# Substitutions in an antibody Fv modelled against an Undibacterium nuclear transport factor 2 family protein

Target: MEHAEKVALIQRYLDEYQAFHLVGMLDCLHEQVHFQYIANGSVQVSTEGKDAFRQLAEGSAGLFSARQQTITDLREEGDVMHADIAFRGTLAQATPDGLQAGTEIQLQGRSEFRFQDGCILSVSEIIG

Starting Fv, with heavy (HC) and light (LC) chains each numbered sequentially: VH: EVQLVQSGAEVKKPGASVKVSCKASGYNVLSFYYHWVRQAPGQGLEWMGRIRLKSGLTNYAQKFQGRVTMTRDTSISTAYMELSRLRSDDTAVYYCAREPTPYWGQGTLVTVSS VL: QSVLTQPPSVSEAPRQRVTISCSGSSSKFGNLNIHWYQQLPGKAPKLLIYYNRYRSAGVSDRFSGSKSGTSASLAISGLQSEDEADYYCAALDSGGTGAVFGGGTKLTVL

Predicted structure:
């Protein structure tokens, strides 16, 4: 895949994420997509395949009433696209640790993307 | 190599409809959005809408909502754009283009005259 | 009405540098990703710059893109007669419409 195609897939995936359009997100993903969420060097969530990703995404969509991942920097290294991400989300409900519904959460992180067959093959979201 | 080949030029009368095809060949052709863009003589580029070939999901520019229909046939990797209730100011070259890359069709001239 | 505004024409001498501007409303422009197309007479448009600053494959490094605040720019250095064309900025995810083009800028190399 050319660099332009990789950039476009990432941006479309994030645009669909922000719009809560799960079908559009899945259309960017390979059938055998691998997803990880990594916090403080430890894998917190891992899924294999589009069905497992869909179930995770359905479960997590209700946590926010608004969500956005903005690319602040994008760098290709080998077959991996590295994105610095500014996350902003508005909680849809209170958290167990006392944050109220309507609270805005802002986080900085990074994501790593790999590609196969014109699709995103892996997504690693990394915080901390 | 990705290639987009469009159907030939058409002459239409006001009130008719036109359907332009765009056949994609190459790798990964189903995985992307295909945009329709037109250009009237001596004028700039005007976005009409897009379709995802794989899913059939569409988005139309507000100006064309109600007159444009975008469809596809995944078995032959072909996108279609149909514009109804034609009028003389619909005379233009109609392009298909694959997002996000430099792949554009050759253009299809549609002339609307009485 | 276009959301993206470009000057209708610019001109500059051979081997010099020119910039072509693309501007929009400040409330939305910061979230747009700007792409630049070159259109030679009688030809389909050609992608030069995507997502504000990346050059398309095969495009000379004489072409560069940048974006700030309420404006984006296409810069062309070392101007050549072959650069005479119409140039369009575009945003692919503007305001729920999916895309919009600027009005275009005719470049003349004098």
């Amino acid at each position: 895949m050319e660099h332009a195609e990789k950039v476009a897939l990432i941006q479309r995936y994030l645009d669909e994420y922000q719009a809560f359009h799960l079908v559009g997100m899945l259309d960017c993903l390979h059938e055998q997509v691998h997803f990880q969420y990594i916090a403080n060097g430890s894998v917190q969530v891992s899924t294999e395949g589009k069905d497992a990703f869909r179930q995770l995404a359905e479960g997590s969509a209700g946590l926010f009433s608004a969500r956005q991942q903005t690319i602040t920097d994008l760098r290709e290294e080998g077959d991996v696209m590295h994105a610095d991400i500014a996350f902003r989300g508005t909680l849809a409900q209170a958290t167990p640790d006392g944050l109220q519904a309507g609270t805005e959460i802002q986080l900085q992180g990074r994501s790593e993307f790999r590609f196969q067959d014109g699709c995103i093959l892996s997504v690693s979201e990394i915080i901390g | 190599e990705v290639q987009l080949v469009q159907s030939g030029a058409e002459v239409k009368k006001p009130g008719a409809s036109v359907k332009v095809s765009c056949k994609a060949s190459g790798y990964n052709v189903l995985s992307f959005y295909y945009h329709w863009v037109r250009q009237a003589p001596g004028q700039g580029l005007e976005w009409m809408g897009r379709i995802r070939l794989k899913s059939g999901l569409t988005n139309y520019a507000q100006k064309f909502q109600g007159r444009v229909t975008m469809t596809r046939d995944t078995s032959i990797s072909t996108a279609y754009m149909e514009l109804s209730r034609l009028r003389s100011d619909d005379t233009a070259v109609y392009y298909c283009a694959r997002e996000p890359t430099p792949y554009w069709g050759q253009g299809t001239l549609v002339t609307v005259s009485s | 009405q276009s959301v993206l505004t470009q000057p209708p024409s610019v001109s500059e001498a051979p081997r010099q540098r020119v910039t072509i501007s693309c501007s929009g409303s400040s409330s939305k422009f910061g979230n747009l990703n700007i792409h630049w197309y070159q259109q030679l007479p009688g030809k389909a448009p050609k992608l030069l710059i995507y997502y504000n600053r990346y050059r398309s494959a095969g495009v000379s490094d004489r072409f560069s893109g940048s974006k700030s605040g309420t404006s984006a720019s296409l810069a062309i250095s070392g101007l050549q007669s072959e650069d005479e064309a119409d140039y369009y900025c575009a945003a692919l995810d503007s305001g729920g419409t999916g895309a919009v083009f600027g009005g275009g800028t005719k470049l003349t190399v004098l």

All structures were computed, and each substitution's effect was inferred from how a structure prediction model rated the interface, not from measurement.

## CDR-H2 and CDR-L3

Round 1 combined HC R52->L with LC G95->R, and predicted binding was improved. HC R52, in CDR-H2, had packed against target D27 and hydrogen-bonded to its backbone, but it also lay near the positive charge of target R12. Leucine kept the packing while giving up both the bond and the charge. In CDR-L3, LC R95 grazed target D15 and A19, where glycine had made no stable contact. Relief of repulsion is a plausible explanation, although neither substitution was tested alone. This design became the parent.

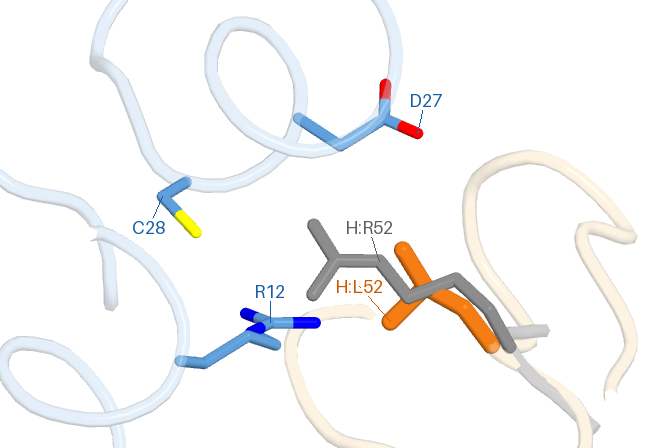
HC R52->L beside target R12, D27 and C28, with the old side chain in gray, the new one in orange and target residues in blue. Each close-up shows one of several predicted models, with close polar atoms joined by dashes; the discussion ignores those that don't recur across predictions.

In round 2, LC G96->V left predicted binding essentially unchanged. The CDR-L3 glycine had only brushed target D15, and valine found no lasting partner. HC L52 also lost its packing on target D27, at no evident cost. The parent was retained.

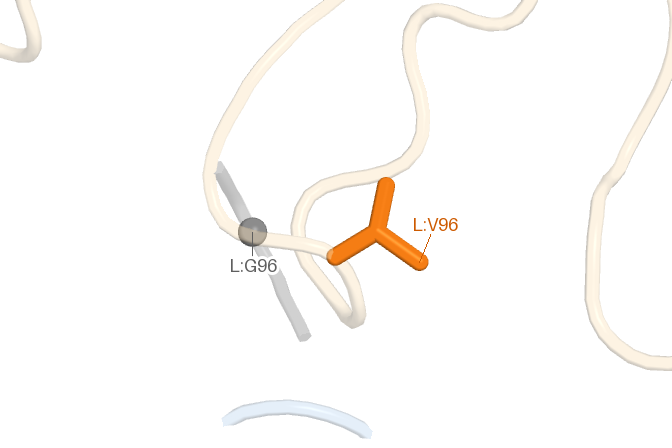
LC G96->V, with the old binder laid onto the new pose and no target residue near enough to be drawn.

HC L52->F, in round 3, scored far below the parent. Leucine had rested against target D27, whereas the phenylalanine variant could not be placed on the target with confidence. No reliable contacts were therefore available to explain the drop, and the substitution was discarded.

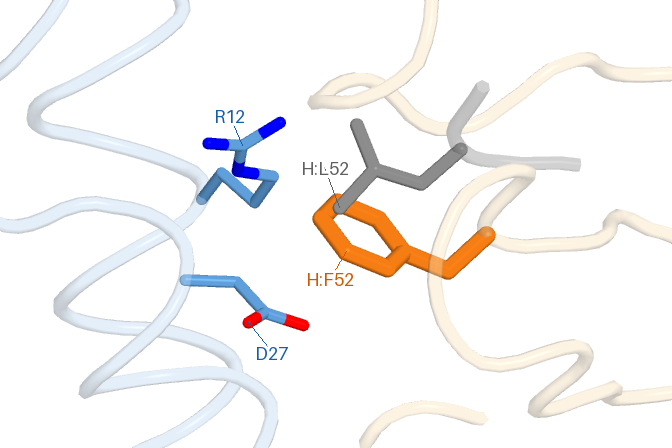
HC L52->F with target R12 and D27.

## CDR-H1, CDR-H3 and CDR-L1

Round 4 paired HC N28->K with HC Y33->M, both in CDR-H1, and came out behind in the prediction. HC N28 had packed against the target loop at G118, which lysine did not engage, and HC S31 lost contact there too. Methionine still packed on target R12, as tyrosine had, and HC Y103 gained a hydrogen bond to target E2. Detachment from the loop may have mattered, but the two effects could not be separated. Neither substitution was kept.

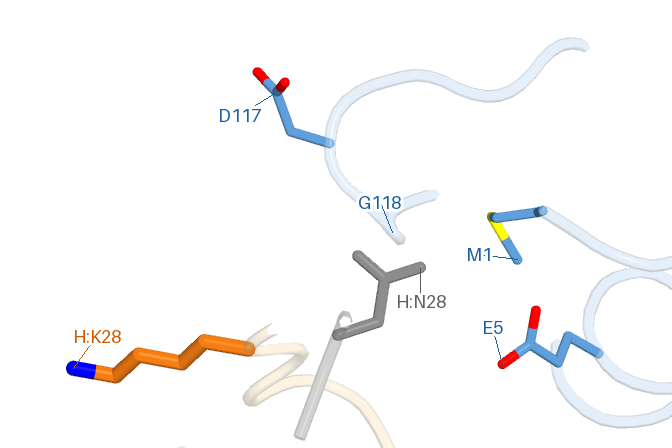
HC N28->K with target M1, E5, D117 and G118.

In round 5, HC P100->G outperformed the parent in silico by a wide margin. This CDR-H3 proline had packed against A4, E5 and A8 of the target's N-terminal helix, which glycine touched only lightly. Meanwhile, HC F32 gained packing on target L9, and HC K54 was no longer close to the like charge of target K50. Removing the rigid ring may have let the surrounding residues settle more comfortably against the helix. HC G100 was carried forward.

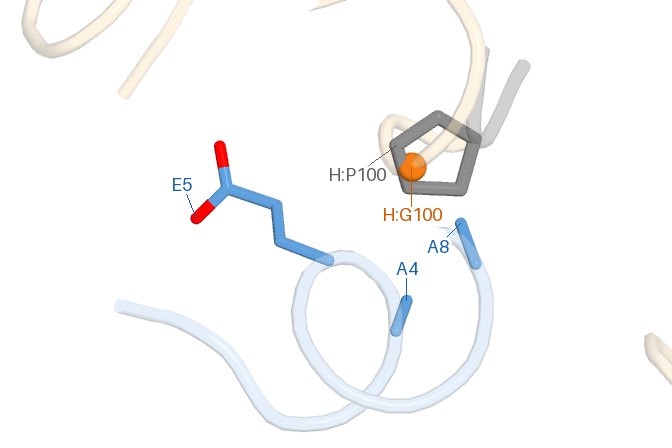
HC P100->G with target A4, E5 and A8.

Round 6 introduced HC N28->G and LC N31->R, a pair computed to be strongly unfavorable. HC N28 had packed on target G118 and hydrogen-bonded to its backbone, while glycine made only glancing contact. In CDR-L1, arginine lost the faint contact of LC N31 with target Q68. HC S31 picked up a bond to the target G118 backbone, but HC K54 again approached target K50. The parent stood.

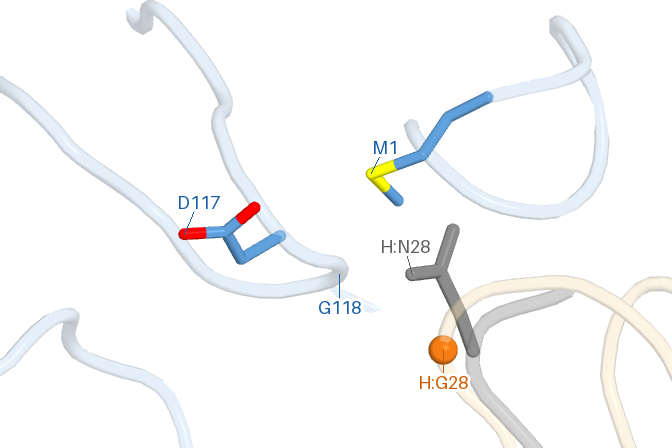
HC N28->G with target M1, D117 and G118.

Round 7 tested HC N28->G alone, and predicted binding was reduced. The hydrogen bond and packing at target G118 both disappeared, suggesting that the asparagine helped hold CDR-H1 against that loop in this parent. The decline was smaller than in round 6, so LC R31 had probably added to that loss. Glycine was not adopted here.

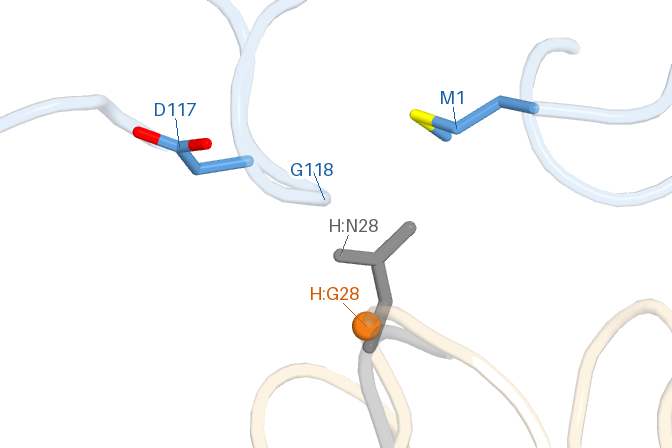
HC N28->G, made alone, with target M1, D117 and G118.

## CDR-L2 and the residues facing R12 and Q11

LC Y54->K underperformed badly in silico in round 8. The CDR-L2 tyrosine had packed against target H3, in the helix, and L74, on a strand. Lysine merely skimmed these residues and target V7. A flexible, charged chain was probably a poor replacement for a broad ring on this partly hydrophobic patch, and tyrosine was retained.

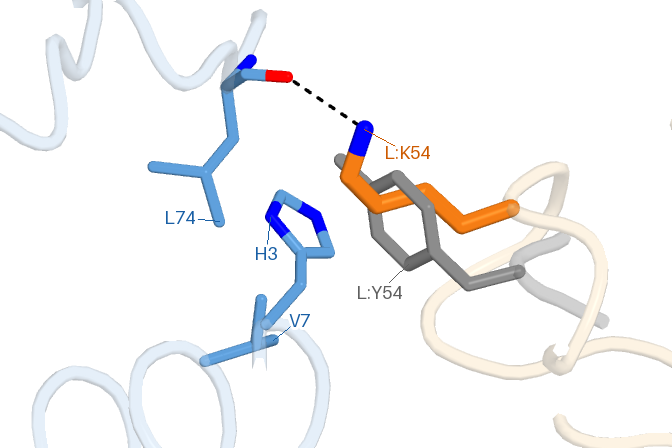
LC Y54->K with target H3, V7 and L74.

Round 9 brought together HC L52->F and LC N31->R and scored about level with the parent, which was kept. Phenylalanine packed on target D27 as leucine had, arginine preserved the faint contact with target Q68, and HC F32 lost its packing on target L9. Both substitutions had appeared in much poorer designs, in rounds 3 and 6 respectively. Their effects evidently depended on the rest of the sequence, so bulk alone could not explain the earlier result with HC F52.

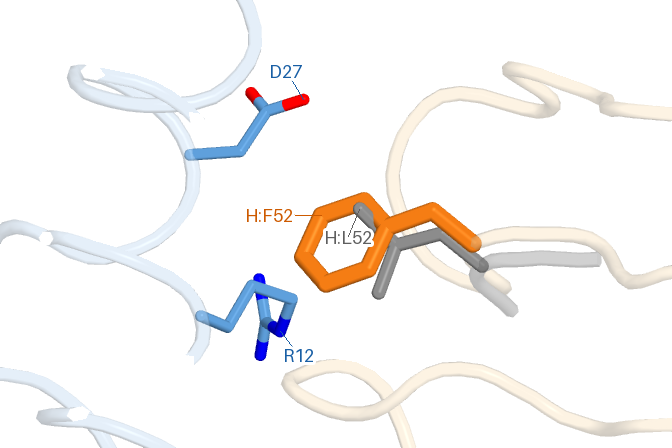
HC L52->F with target R12 and D27.

With HC S31->I and LC N33->E in round 10, predicted binding was sharply reduced. Isoleucine kept the backbone hydrogen bond to target R12 but packed on target L9 instead of G118. In CDR-L1, LC N33 had hydrogen-bonded to target Q11, whereas glutamate only grazed target I71. Other contacts shifted as well: HC F32 moved from target E5 to A8, HC L52 moved from target D27 to R12, and LC Y51 left target A8. The larger side chains may have displaced the Fv along the helix, though neither could be singled out. Both were dropped.

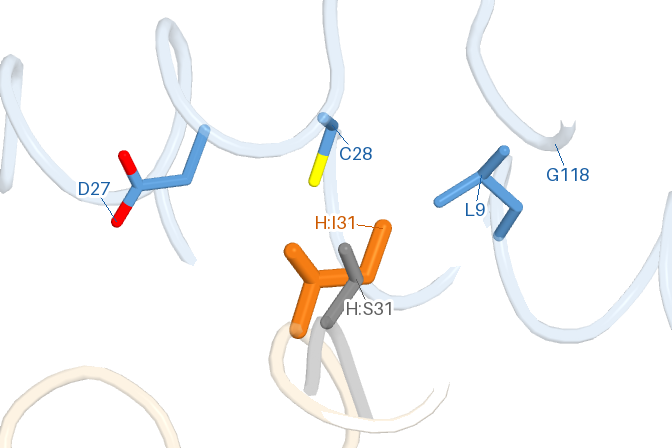
HC S31->I with target L9, D27, C28 and G118, the old binder being laid onto the new pose.

## The target's N-terminus and D117–G118 loop

Round 11 combined HC L57->N with HC P102->V and came out ahead in the prediction. In CDR-H2, asparagine gave up the marginal contact of leucine with target D27. In CDR-H3, valine packed on target E2, where proline had had no consistent partner. HC F32 gained target M1, and HC N28 added packing and a backbone hydrogen bond at target D117. Packing was lost between HC F32 and target L9, LC Y51 and target A8, and LC Y54 and target H3. A closer fit around the target's N-terminus may have outweighed these losses, but the gain could be assigned only to the pair. Both entered the parent.

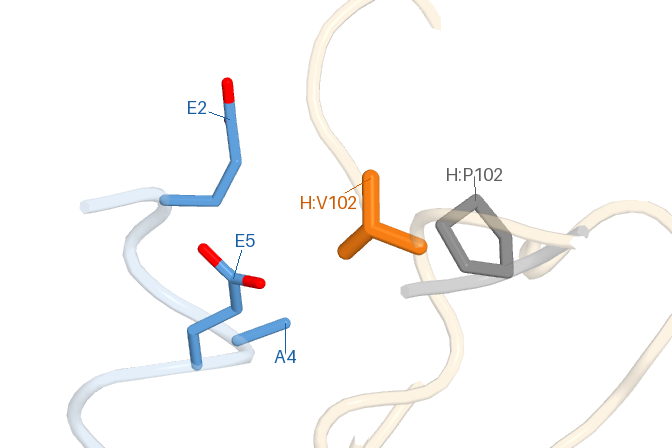
HC P102->V with target E2, A4 and E5.

In round 12, HC F32->G was computed to be highly unfavorable. The CDR-H1 ring had packed on target M1, E5 and G118, linking the N-terminus, helix and loop. Glycine kept none of this, and HC N28 lost its bond to the target D117 backbone. The ring probably both filled this space and supported its own loop, and it was retained.

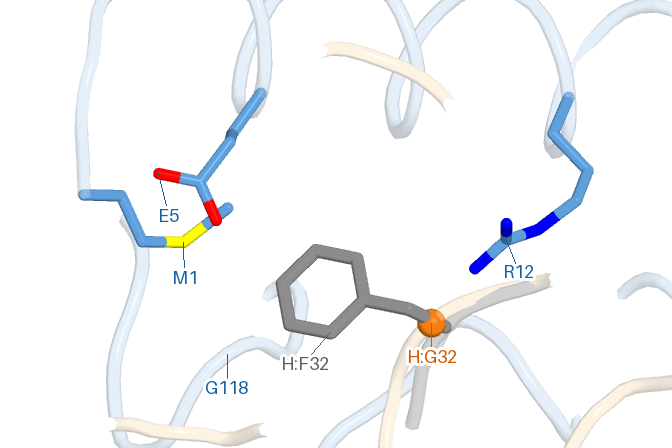
HC F32->G with target M1, E5, R12 and G118.

HC G100->Y together with LC R53->N, in round 13, scored well below the parent and was not pursued. Tyrosine packed on target A8, and LC Y51 and Y54 regained target A8 and H3, respectively. However, asparagine abolished the CDR-L2 salt bridge to target D73. Also lost were the HC N28 bond to target D117 and the contacts of HC S31 and E99 with target R12. Crowding at the helix would fit the earlier preference for glycine over proline, but the missing salt bridge could equally have been responsible.

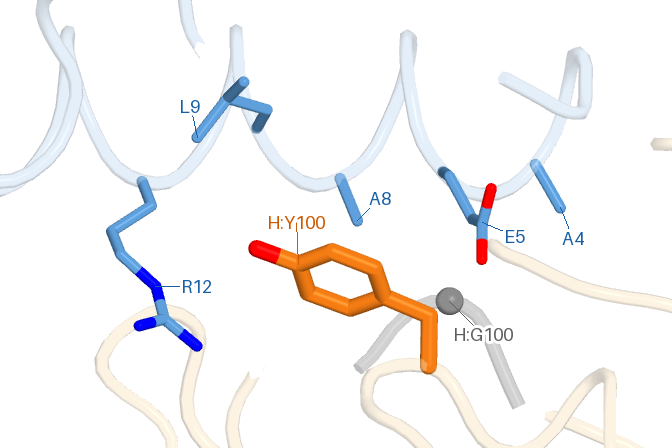
HC G100->Y with target A4, E5, A8, L9 and R12.

Round 14 applied HC N28->G to the current parent, and predicted binding was improved. Asparagine had packed on target D117 and G118 and hydrogen-bonded to their backbone, while glycine scarcely touched them. The contacts did not explain the gain. Because this parent differed from that of round 7 only by HC N57 and V102, the reversal suggested that position 28 depended on its background. HC G28 was carried forward.

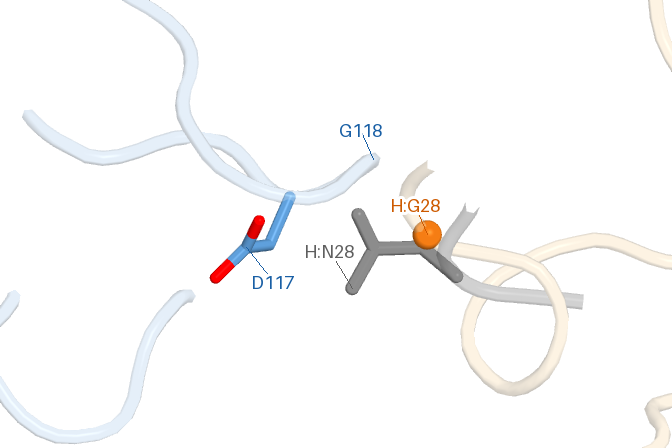
HC N28->G with target D117 and G118.

In round 15, HC R98->H with LC Y50->L fell far behind in the prediction. HC R98, in CDR-H3, had formed a salt bridge with target E5. The framework residue LC Y50 had hydrogen-bonded to target H3 and packed on H3, A4 and V7. The variant yielded no trustworthy pose, so its contacts were unknown. Histidine is shorter than arginine and mostly uncharged, and leucine lacks both ring and hydroxyl, so either could have weakened the modelled hold on the helix. Neither was kept.

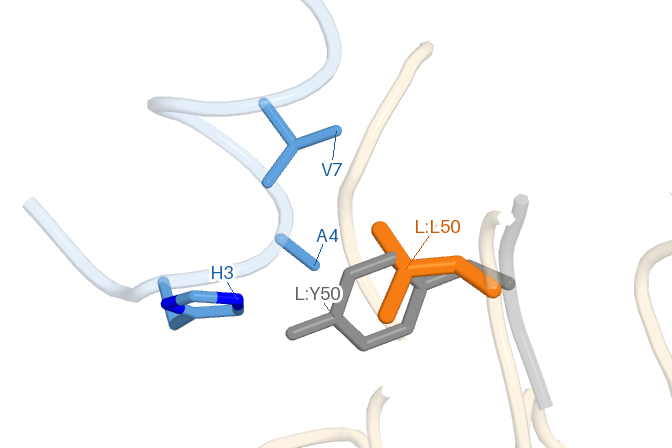
LC Y50->L with target H3, A4 and V7.

## The interface as a whole

The best design was that of round 14, carrying HC N28->G, R52->L, L57->N, P100->G and P102->V, and LC G95->R. It scored far above the starting Fv, with a confidently predicted interface.

Its sequence: VH: EVQLVQSGAEVKKPGASVKVSCKASGYGVLSFYYHWVRQAPGQGLEWMGRILLKSGNTNYAQKFQGRVTMTRDTSISTAYMELSRLRSDDTAVYYCAREGTVYWGQGTLVTVSS VL: QSVLTQPPSVSEAPRQRVTISCSGSSSKFGNLNIHWYQQLPGKAPKLLIYYNRYRSAGVSDRFSGSKSGTSASLAISGLQSEDEADYYCAALDSRGTGAVFGGGTKLTVL

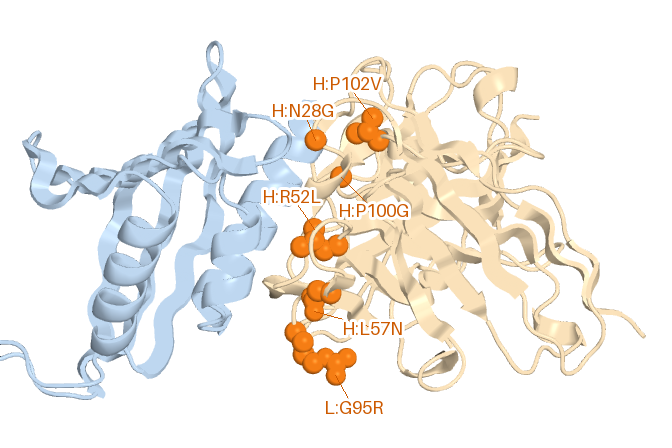
The whole final complex, with the target in pale blue, the binder in pale orange and side chains that differ from the start as orange spheres.

The predictions favored a binder that flanked the target's N-terminal helix with aromatic rings. The clearest cases were HC F32, against target M1, E5 and G118, and LC Y54, against target L74. LC Y50 and Y51 covered the helix from H3 to Q11, while HC Y27 and Y103 hydrogen-bonded near its start. Complementary charges accompanied this packing: HC R98 with target E5, HC E99 with target R12, and LC R53 with target D73. None of these salt bridges was tested in isolation.

Where CDR-H3 faced target A4, E5 and A8, the predictions favored glycine at HC 100. With less certainty, since the substitutions came in pairs, they favored leucine at HC 52 near target R12 and D27, valine at HC 102 against target E2, and retention of the small polar HC S31 and LC N33. They argued against removing the interface rings, adding bulk at HC 100 or placing positive charge beside target R12. Extra contacts did not reliably improve predicted binding, and results at HC 28 and 52 did not carry over from one background to another.